# HigA minibinder: change log for the binding helices

Target: the addiction module antidote protein HigA, from Pseudomonadota.

Target sequence: MKNLEALHPGMVLKTMFLEPLKLSVYRVAKDIHVPQTRLSQIIAGERAITPDTALRLSKYFGLEEIFWLELQAVYDLAKQKALMKEELDAIQPFQPKNL

Starting binder sequence: MSDRNKARLARVERRIIRFLARKFGLSSVDALEVMFRLADLLIAVIEGGDRSGLRDSLRRILKEVLREIGADVGNEELIEEFVDNVVEALEEEE

Structure prediction before any mutation:
Amino acid sequence: MKNLEALHPGMVLKTMFLEPLKLSVYRVAKDIHVPQTRLSQIIAGERAITPDTALRLSKYFGLEEIFWLELQAVYDLAKQKALMKEELDAIQPFQPKNL
Amino acid sequence: MSDRNKARLARVERRIIRFLARKFGLSSVDALEVMFRLADLLIAVIEGGDRSGLRDSLRRILKEVLREIGADVGNEELIEEFVDNVVEALEEEE
């Protein structure tokens, strides 16, 4: 099974909300007052969900305000950690007793 | 699955995700993990109507995920509230 932390939030929007509810991208974009292309790119995995869009989607679907933004943050962190593992490993945690 | 049953499933799933976030404080990823584990059970109930063992299955699956993510599995009252919430969501449909 794929790691849910690596799943782009746009796939969650598409497969768990739009498809089962028979909602077109056009209809959702119109209802939440965003450009259709923004939502199309999010669903295609090509665009991140910004805080503005996240709040609109959470309100629209009756979810907690943090829902979409948290999914996006987890995805972004998982992706970034894979890109910079060696750099992160080289950083020493702050040691309060160091001079 | 019929369009009506798909819409019913989606509504139940949204309600479950919201409950897990609000009451258990689960992250969005963890709430989705619970939903993923419940999907086959929910589909079977919605399509077939057989609710035998439903409450026990819901408890078992939720506790399994809570253990896997390191969350507290000892709050039996909250677990029963979750089970009640899912059963109520399934009963509300047309």

The structures and outcomes below all come from a structure prediction model's view of the interface; none has been tested by experiment.

## Ala21 to Met and Ser28 to Ala

This trial made two changes to the binder. Ala21, on the first helix, only grazed the target's Glu64. Ser28, on the second helix, lay against the target's Phe67, Glu70 and Leu71. Its side chain hydrogen-bonded to the backbone of Phe67 and to Glu70, and its own backbone also bonded to Glu70.

It would seem that Ala21 to Met with Ser28 to Ala leaves predicted affinity for HigA much higher. Both changes went into the baseline.

Met21 now lay against the target's Glu64 and Phe67. Ala28 lost the side-chain hydrogen bonds but kept its three neighbors and the backbone bond to Glu70. The likely gain is the longer, hydrophobic methionine reaching Phe67, though the trial cannot separate the two changes.

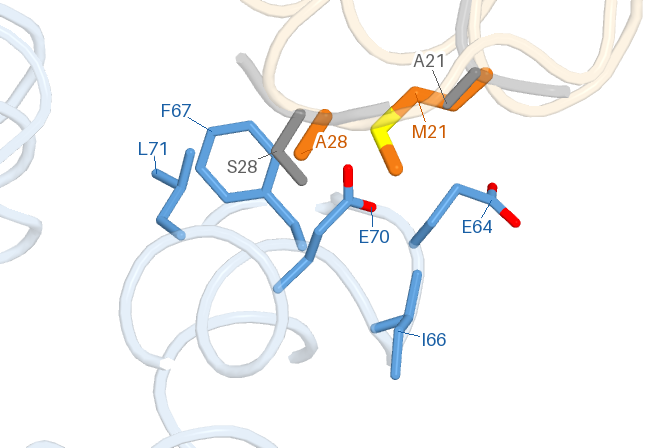
Ser28 to Ala and Ala21 to Met near target residues Glu64, Ile66, Phe67, Glu70 and Leu71, with the old side chains in gray, the new ones in orange and the target's residues in blue. In every panel, a dashed line is a polar contact in that particular model; the text follows the consensus of the predictions, so the two can differ.

## Val29 to Glu

Val29 sits on the binder's second helix, where it rested against the target's Val74. This trial changed it alone, to a glutamate.

Val29 to Glu against HigA: strongly unfavorable, by prediction. The baseline kept its valine.

Glu29 made only slight contact with the target's Leu71 and Val74. Elsewhere, the binder's Ala10 lost its contact with Pro20 and Ser27 its hydrogen bond to Glu70. The probable reason is polarity: a charged side chain is a poor partner for valine and leucine.

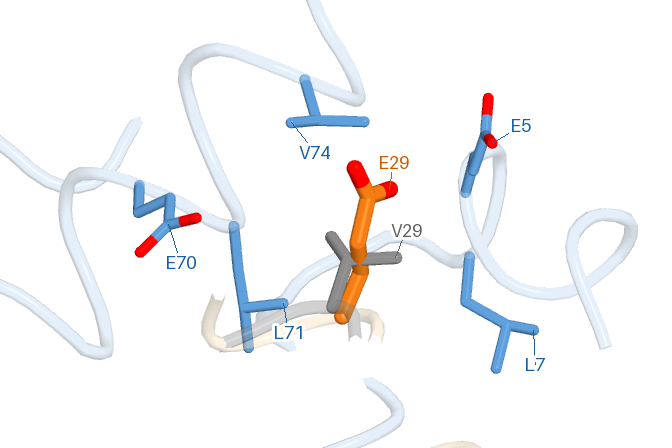
Val29 to Glu, shown with target residues Glu5, Leu7, Glu70, Leu71 and Val74.

## Arg11 to Gln and Arg18 to Lys

Both residues are on the binder's first helix. Arg11 skimmed the target's Leu21, and Arg18 was loosely placed by Gly62 and Glu64. The trial changed them to glutamine and lysine.

Arg11 to Gln with Arg18 to Lys on HigA: a probable wash, as modelled. Neither change was adopted.

Gln11 settled more firmly against Leu21, while Lys18 stayed as loosely placed as the arginine had been. The binder's Phe36 lost a contact with the target's Lys2. Lysine keeps the positive charge near Glu64, which may be why so little changed.

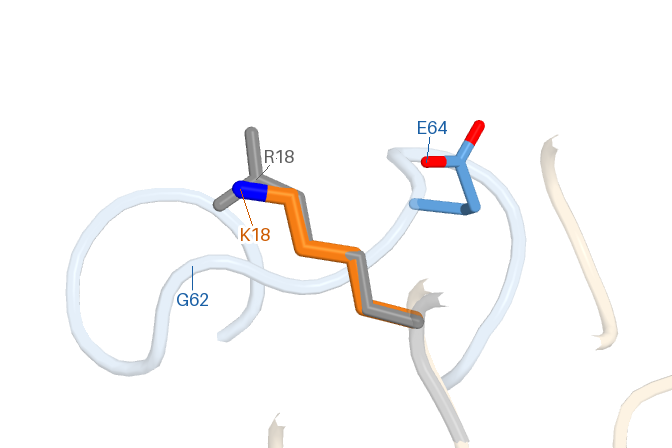
Arg18 to Lys beside target residues Gly62 and Glu64.

## Asp3 to Glu, Lys6 to Tyr, Ala7 to Glu and Ala28 to Asn

Three of these changes were near the start of the binder's first helix. Asp3 formed a salt bridge with the target's Lys22, Lys6 lay against Pro20, and Ala7 brushed Pro20 and Leu21. The fourth was at Ala28, the small residue set among Phe67, Glu70 and Leu71.

Now, when it comes to these four changes together, binding to HigA is predicted to get much worse. The baseline was unchanged.

The model could not place this variant reliably on the target, so there are no new contacts to interpret. Nor can the trial show which of the four changes did the damage.

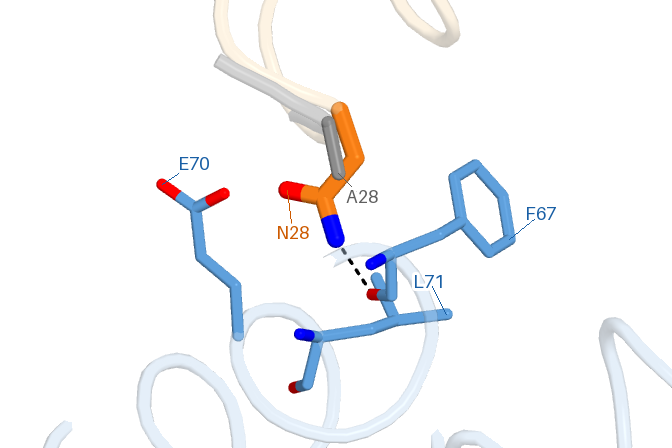
Ala28 to Asn near target residues Phe67, Glu70 and Leu71.

## Lys6 to Phe, Arg14 to Ile, Arg18 to Ser and Arg22 to Lys

This trial replaced four positively charged residues on the binder's first helix. Lys6 lay against the target's Pro20 and Arg14 against Phe17. Arg18 was loosely near Gly62 and Glu64, and Arg22 was also close to Glu64.

With all four introduced, the predicted affinity of the binder for HigA held steady. The baseline kept its original residues.

Phe6 had a weaker hold on Pro20, but Ile14 touched Leu63 as well as Phe17. Ser18 stayed loosely placed, Lys22 lay against Glu64, and Phe36 lost Lys2. Small gains and losses may have canceled out, with Lys22 preserving a positive charge beside Glu64.

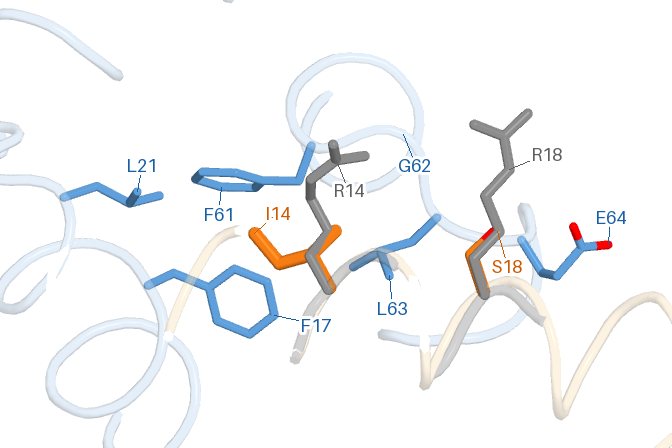
Arg14 to Ile and Arg18 to Ser, with target residues Phe17, Leu21, Phe61, Gly62, Leu63 and Glu64.

## Ala7 to Leu, Arg11 to His, Arg14 to Asn and Arg18 to Asn

All four positions are on the binder's first helix. Ala7 brushed the target's Pro20 and Leu21, Arg11 skimmed Leu21, Arg14 lay against Phe17, and Arg18 was loosely near Gly62 and Glu64.

This set may render the binder, relative to the baseline, less potent at binding HigA, according to the prediction. It was not carried forward.

Asn14 exchanged the Phe17 contact for a side-chain hydrogen bond to the backbone of Phe61. Asn18 bonded to the backbone of Gly62 and Glu64 and touched Leu63. Leu7 only grazed Leu21, and His11 had no lasting contact. Ala10, Ser27 and Phe36 lost contacts with Pro20, Glu70 and Lys2 respectively. The new hydrogen bonds probably did not repay the lost packing.

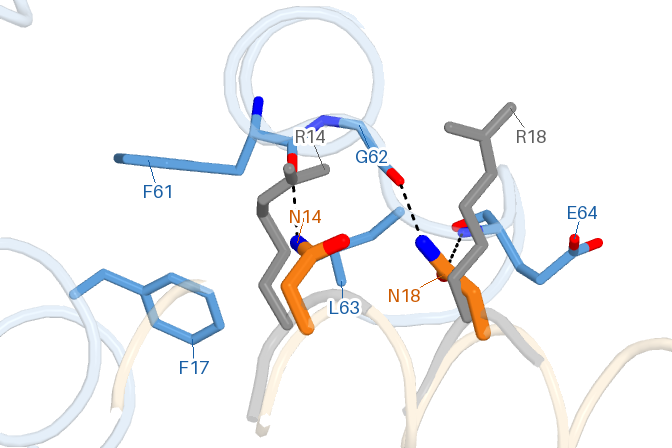
Arg14 to Asn and Arg18 to Asn near target residues Phe17, Phe61, Gly62, Leu63 and Glu64.

## Lys6 to Ala and Phe36 to Tyr

Lys6, on the binder's first helix, lay against the target's Pro20. Phe36, on the second, nestled among Lys2, Leu7 and Met16. The trial shortened the first and gave the second a hydroxyl group.

It would seem that Lys6 to Ala with Phe36 to Tyr leaves predicted affinity for HigA lower. Both original residues stayed.

Ala6 still met Pro20. Tyr36 touched Leu4 and Met16 but no longer Lys2 or Leu7, and Ala10 lost Pro20. The tyrosine's polar hydroxyl may suit this largely hydrophobic patch less well, although Lys6 to Ala could share the blame.

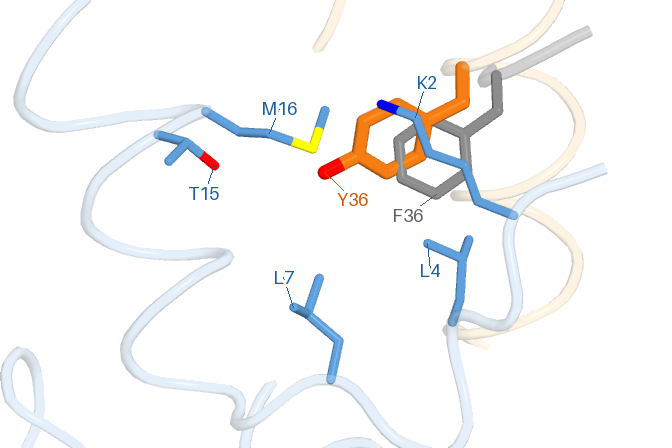
Phe36 to Tyr, with target residues Lys2, Leu4, Leu7, Thr15 and Met16.

## Asp3 to Tyr, Lys6 to Tyr, Arg14 to Asn and Glu33 to Tyr

On the binder's first helix, Asp3 held a salt bridge to the target's Lys22, Lys6 lay against Pro20 and Arg14 against Phe17. On the second helix, Glu33 rested on Met1. Three of the four became tyrosine, and Arg14 became asparagine.

This combination against HigA: strongly unfavorable, by prediction. The baseline carried on without it.

Tyr3 still touched Lys22 but had no salt bridge. Tyr6 only grazed Pro20, Asn14 stayed on Phe17, and Tyr33 reached Lys2 as well as Met1. Arg18 gained a hydrogen bond to the backbone of Gly62. Losing the charge pairing at position 3 is a plausible part of the cost, but the four changes were not separated.

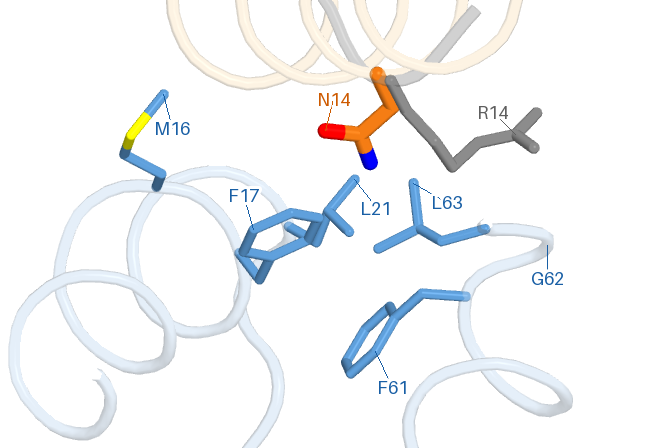
Arg14 to Asn near target residues Met16, Phe17, Leu21, Phe61, Gly62 and Leu63.

## Ala28 to Leu

Ala28, on the binder's second helix, sat against the target's Phe67, Glu70 and Leu71, with its backbone hydrogen-bonded to Glu70. The only change here was to leucine, which is hydrophobic too but larger.

Ala28 to Leu on HigA: a probable impairment, and a large one, as modelled. Alanine stayed in the baseline.

The model gave no dependable placement for the variant, so its contacts cannot be read. Size is the likely problem: where alanine fits closely, leucine may have no room.

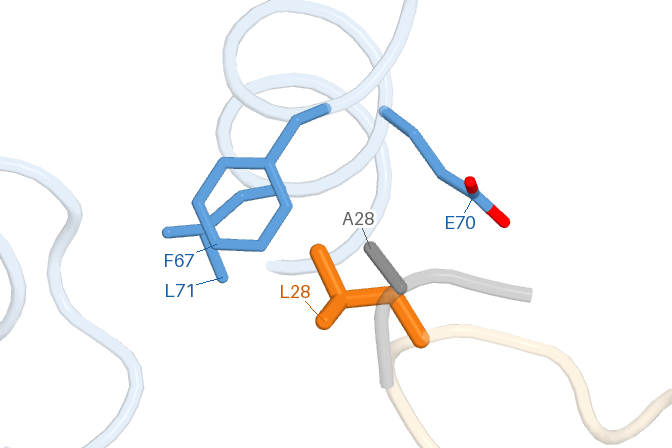
Ala28 to Leu beside target residues Phe67, Glu70 and Leu71.

## Arg14 to Phe, Arg18 to Tyr, Arg22 to Phe and Phe36 to Tyr

Three arginines on the binder's first helix became aromatic: Arg14, which lay against the target's Phe17, and Arg18 and Arg22, both near Glu64. On the second helix, Phe36, in contact with Lys2, Leu7 and Met16, became tyrosine.

Now, when it comes to this set of four, binding to HigA is predicted to get much worse. None of the changes was retained.

Again the variant had no trustworthy position on the target. The set removed both positive charges near Glu64, which may have contributed, but the trial cannot isolate that effect.

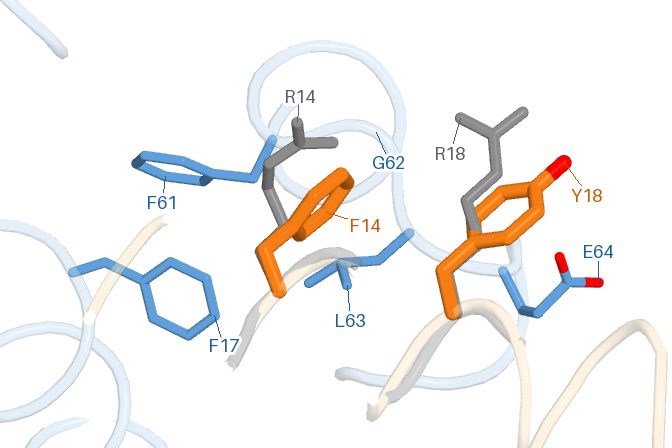
Arg14 to Phe and Arg18 to Tyr, the variant laid onto the earlier design's pose, with target residues Phe17, Phe61, Gly62, Leu63 and Glu64.

## Lys6 to Asp

Lys6, near the start of the binder's first helix, lay against the target's Pro20, with the target's Lys22 nearby. This single change reversed its charge.

With Lys6 to Asp introduced, the predicted affinity of the binder for HigA fell. Lysine remained in the baseline.

Asp6 kept Pro20 and formed a salt bridge with Lys22, and Arg18 gained a hydrogen bond to the backbone of Gly62. Those gains would ordinarily look helpful. However, Ala10 lost Pro20, Ile17 lost Leu63 and Phe36 lost Lys2. This lost packing may explain the result, but the contacts do not settle it.

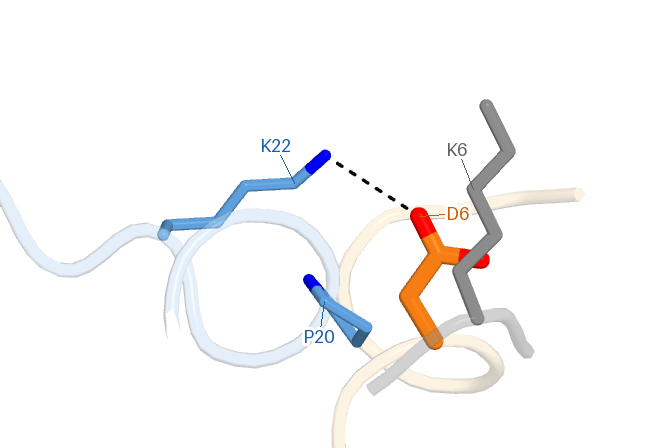
Lys6 to Asp near target residues Pro20 and Lys22.

## Arg11 to Leu

Arg11, on the binder's first helix, only skimmed the target's Leu21. Here it alone was changed, to a leucine.

Arg11 to Leu may render the binder, relative to the baseline, more potent at binding HigA, according to the prediction. Leu11 joined Met21 and Ala28 in the baseline.

Leu11 lay firmly against Leu21. Arg18 gained a hydrogen bond to the backbone of Gly62, while Ser27 lost its bond to Glu70 and Phe36 its contact with Lys2. The likely reason is a match of like with like, one hydrophobic side chain against another.

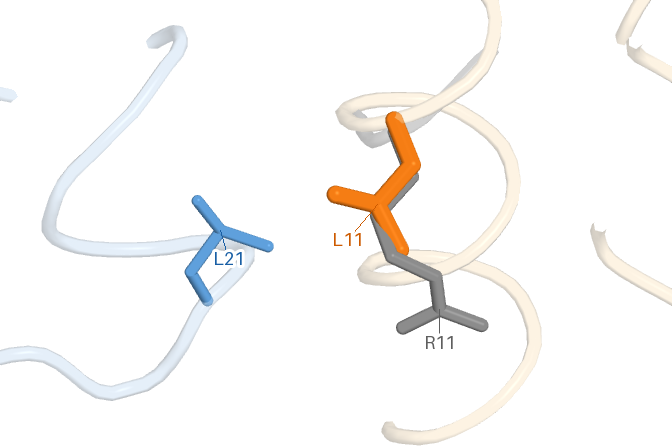
Arg11 to Leu against target residue Leu21.

## Ala7 to Gly, Leu11 to Phe, Arg14 to Leu and Phe36 to Leu

On the binder's first helix, Ala7 brushed the target's Pro20 and Leu21, Leu11 lay on Leu21, and Arg14 on Phe17. On the second, Phe36 touched Leu4, Leu7 and Met16. All four were changed at once.

It would seem that this combination leaves predicted affinity for HigA far lower. Leu11 and the other baseline residues stayed.

Phe11 had no lasting contact, and Leu36 kept only Leu4. Gly7 was as lightly placed as before, and Leu14 touched both Phe17 and Leu63. Ser27 regained its bond to Glu70, but Ala10 lost Pro20. The lost hydrophobic contacts at positions 11 and 36 are the likeliest cause.

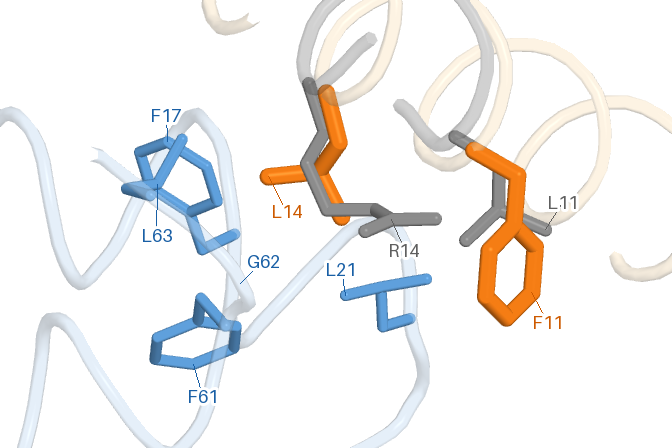
Arg14 to Leu and Leu11 to Phe, with target residues Phe17, Leu21, Phe61, Gly62 and Leu63.

## Lys6 to Phe, Leu11 to Phe, Arg14 to Phe and Val29 to Phe

This trial placed four phenylalanines on the binder. They replaced Lys6 on the target's Pro20, Leu11 on Leu21, Arg14 on Phe17, and Val29 on Leu4 and Val74.

The four phenylalanines against HigA: strongly unfavorable, by prediction. The baseline did not change.

Phe6 kept Pro20, Phe14 touched Phe17, Leu21 and Phe61, and Phe29 touched Leu4, Glu5 and Val74. Phe11, however, had no lasting contact, and Ala10 lost Pro20. With so much contact kept, the modelled interface does not explain so large a drop.

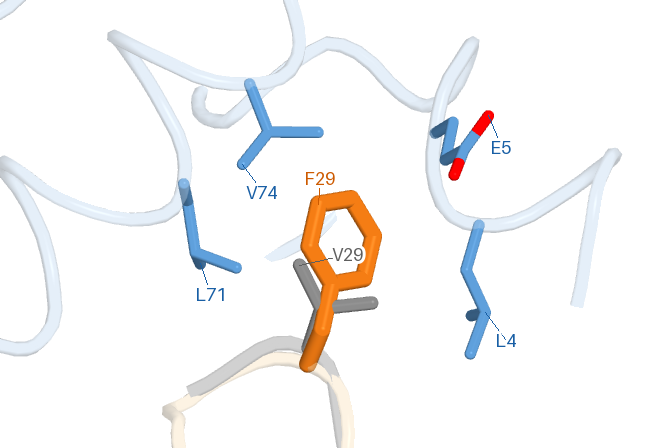
Val29 to Phe near target residues Leu4, Glu5, Leu71 and Val74.

## Arg18 to Glu, Ala28 to Ile, Leu32 to Ile and Phe36 to Thr

Arg18, on the binder's first helix, had a side-chain hydrogen bond to the backbone of the target's Gly62. The other three are on the second helix: Ala28 among Phe67, Glu70 and Leu71; Leu32 on Met16, Phe67 and Leu71; and Phe36 on Leu4, Leu7 and Met16.

This set on HigA: a probable impairment, and a large one, as modelled. All four baseline residues were kept.

No reliable arrangement on the target emerged. Glu18 would bring a negative charge toward the target's Glu64, one possible source of trouble among several.

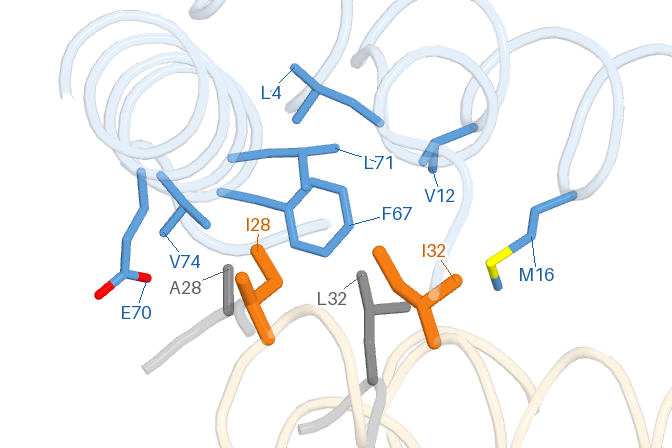
Leu32 to Ile and Ala28 to Ile, with target residues Leu4, Val12, Met16, Phe67, Glu70, Leu71 and Val74.

## Lys6 to Tyr, Ala7 to Trp, Val29 to Tyr and Leu32 to Tyr

Four large aromatic residues were introduced. On the binder's first helix, Lys6 lay on the target's Pro20 and Ala7 brushed Pro20 and Leu21. On the second, Val29 met Leu4 and Val74, and Leu32 met Met16, Phe67 and Leu71.

Now, when it comes to these four aromatics, binding to HigA is predicted to get much worse. The set was dropped.

Tyr6 touched Pro20, Leu21 and Lys22, but Trp7 found no lasting contact. Tyr29 moved to Leu71, and Tyr32 to Leu7, Val12 and Met16. Ala10, Leu11 and Arg14 lost Pro20, Leu21 and Phe17. The added bulk probably disturbed packing that had suited smaller residues.

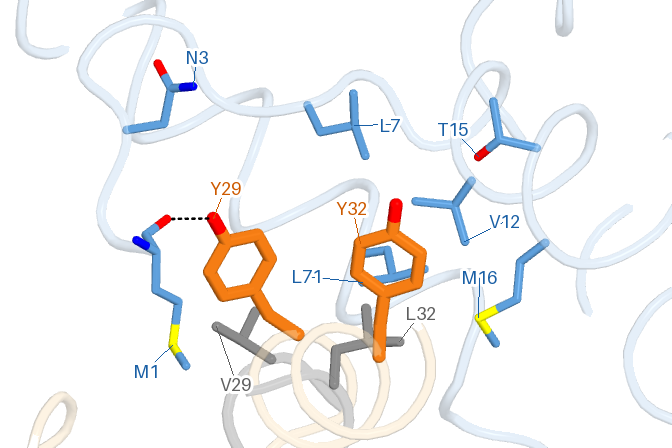
Leu32 to Tyr and Val29 to Tyr near target residues Met1, Asn3, Leu7, Val12, Thr15, Met16 and Leu71.

## Arg14 to Tyr

Arg14, midway along the binder's first helix, lay against the target's Phe17. This trial changed it alone, to tyrosine.

With Arg14 to Tyr introduced, the predicted affinity of the binder for HigA fell sharply. Arginine stayed in place.

Tyr14 hydrogen-bonded through its side chain to the backbone of Phe61 and touched Leu63, but it lost Phe17. Lys6 lost Pro20 and Ile17 lost Leu63, while Ser27 and the backbone of Val29 gained hydrogen bonds to Glu70. Lost packing is a likely factor, though these mixed contacts do not fully explain so large a fall.

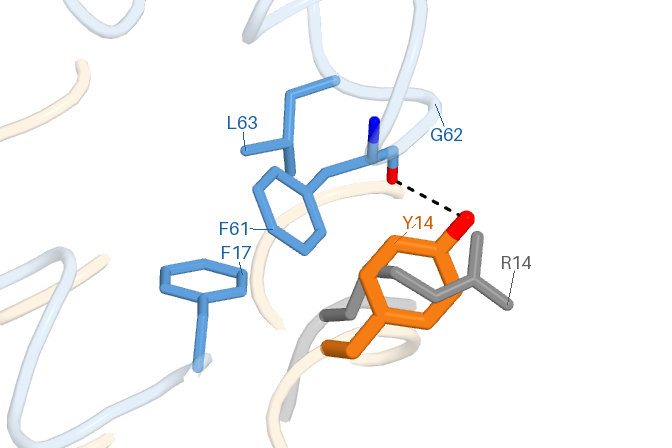
Arg14 to Tyr beside target residues Phe17, Phe61, Gly62 and Leu63.

## Ser27 to Asp and Phe36 to Glu

Ser27, in the loop before the binder's second helix, was only lightly in touch with the target's Glu70. Phe36, on that helix, lay among Leu4, Leu7 and Met16. Both became acidic.

This pair may render the binder, relative to the baseline, less potent at binding HigA, according to the prediction. Neither was carried forward.

Asp27 was as lightly placed as the serine. Glu36 lost all three neighbors and merely grazed Met1, and Val29 lost Leu4. Putting a charge in place of an aromatic ring on a hydrophobic patch is the likely fault, though Ser27 to Asp was not tested separately.

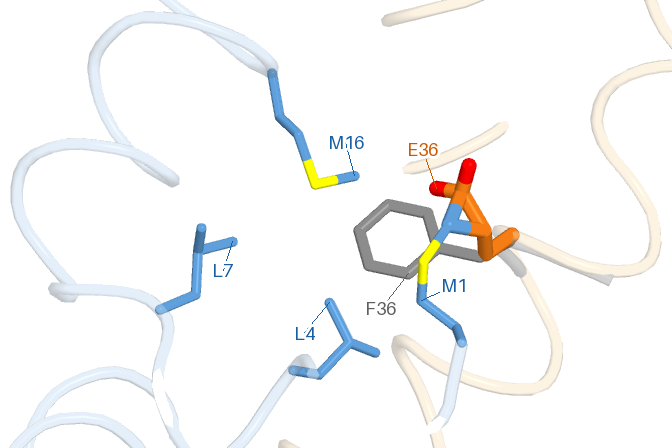
Phe36 to Glu, with target residues Met1, Leu4, Leu7 and Met16.

## Arg14 to Lys, Phe24 to Leu, Met35 to Val and Val73 to Gly

Arg14 lay against the target's Phe17. The binder's other three residues, Phe24 on the first helix, Met35 on the second and Val73 in a loop, had no lasting contact with the target.

It would seem that these four changes together leave predicted affinity for HigA higher. All four entered the baseline.

Lys14 touched Leu63 as well as Phe17. Val35 just grazed Met16, and Leu24 and Gly73 stayed out of contact. Lysine's flexible chain may serve both hydrophobic neighbors while keeping the positive charge, but the other changes could also have contributed.

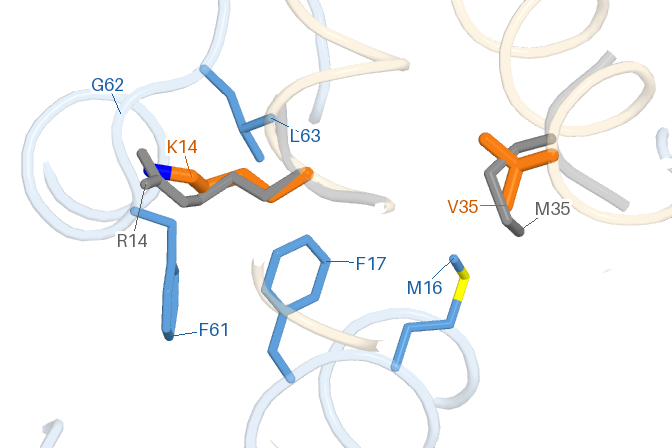
Arg14 to Lys and Met35 to Val near target residues Met16, Phe17, Phe61, Gly62 and Leu63.

## The overall best design

The best design is the baseline after that trial. It differs from the start by Arg11 to Leu, Arg14 to Lys, Ala21 to Met, Phe24 to Leu, Ser28 to Ala, Met35 to Val and Val73 to Gly. Its predicted affinity is far higher than the starting design's.

Final binder sequence: MSDRNKARLALVEKRIIRFLMRKLGLSAVDALEVVFRLADLLIAVIEGGDRSGLRDSLRRILKEVLREIGADGGNEELIEEFVDNVVEALEEEE

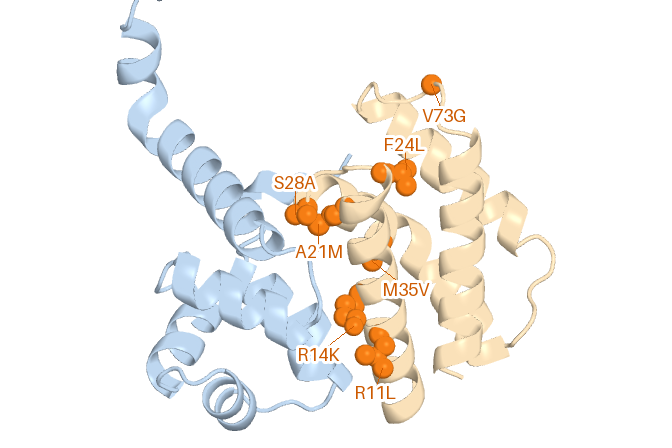
The whole final complex, with the target in pale blue, the binder in pale orange and the side chains that differ from the start as orange spheres.

## What HigA wants from a binder

The predictions favor two binder helices with a mostly hydrophobic face and a few well-placed charges. On the second helix, position 28 should stay small: alanine sits well against the target's Phe67, Glu70 and Leu71, leucine alone was strongly disfavored, and asparagine and isoleucine appeared only in sets that failed badly in the model. Position 29 favors valine, facing Leu4 and Val74, and glutamate there is best avoided. Leucine at 32 and phenylalanine at 36 suit the hydrophobic patch around Leu4, Leu7 and Met16. Every replacement tried at those two positions came in a set that scored worse, so the evidence is suggestive rather than clean.

On the first helix, position 11 favors leucine against the target's Leu21; phenylalanine lost that contact both times. Position 14 should reach Phe17, and preferably Leu63. Lysine did so in the best design, while tyrosine alone was strongly disfavored. Methionine at 21 appears to suit Phe67, though it was tested only alongside Ser28 to Ala.

Charges matter at the edges. Aspartate at 3 pairs with the target's Lys22, and arginine at 22 pairs with Glu64, where lysine also seemed tolerable. Lysine at 6 is preferable to aspartate, even though aspartate can pair with Lys22. Broadly, the predictions advise against acidic residues on the hydrophobic patches and against adding several large aromatics at once. A new hydrogen bond or salt bridge is not enough if it costs packing elsewhere.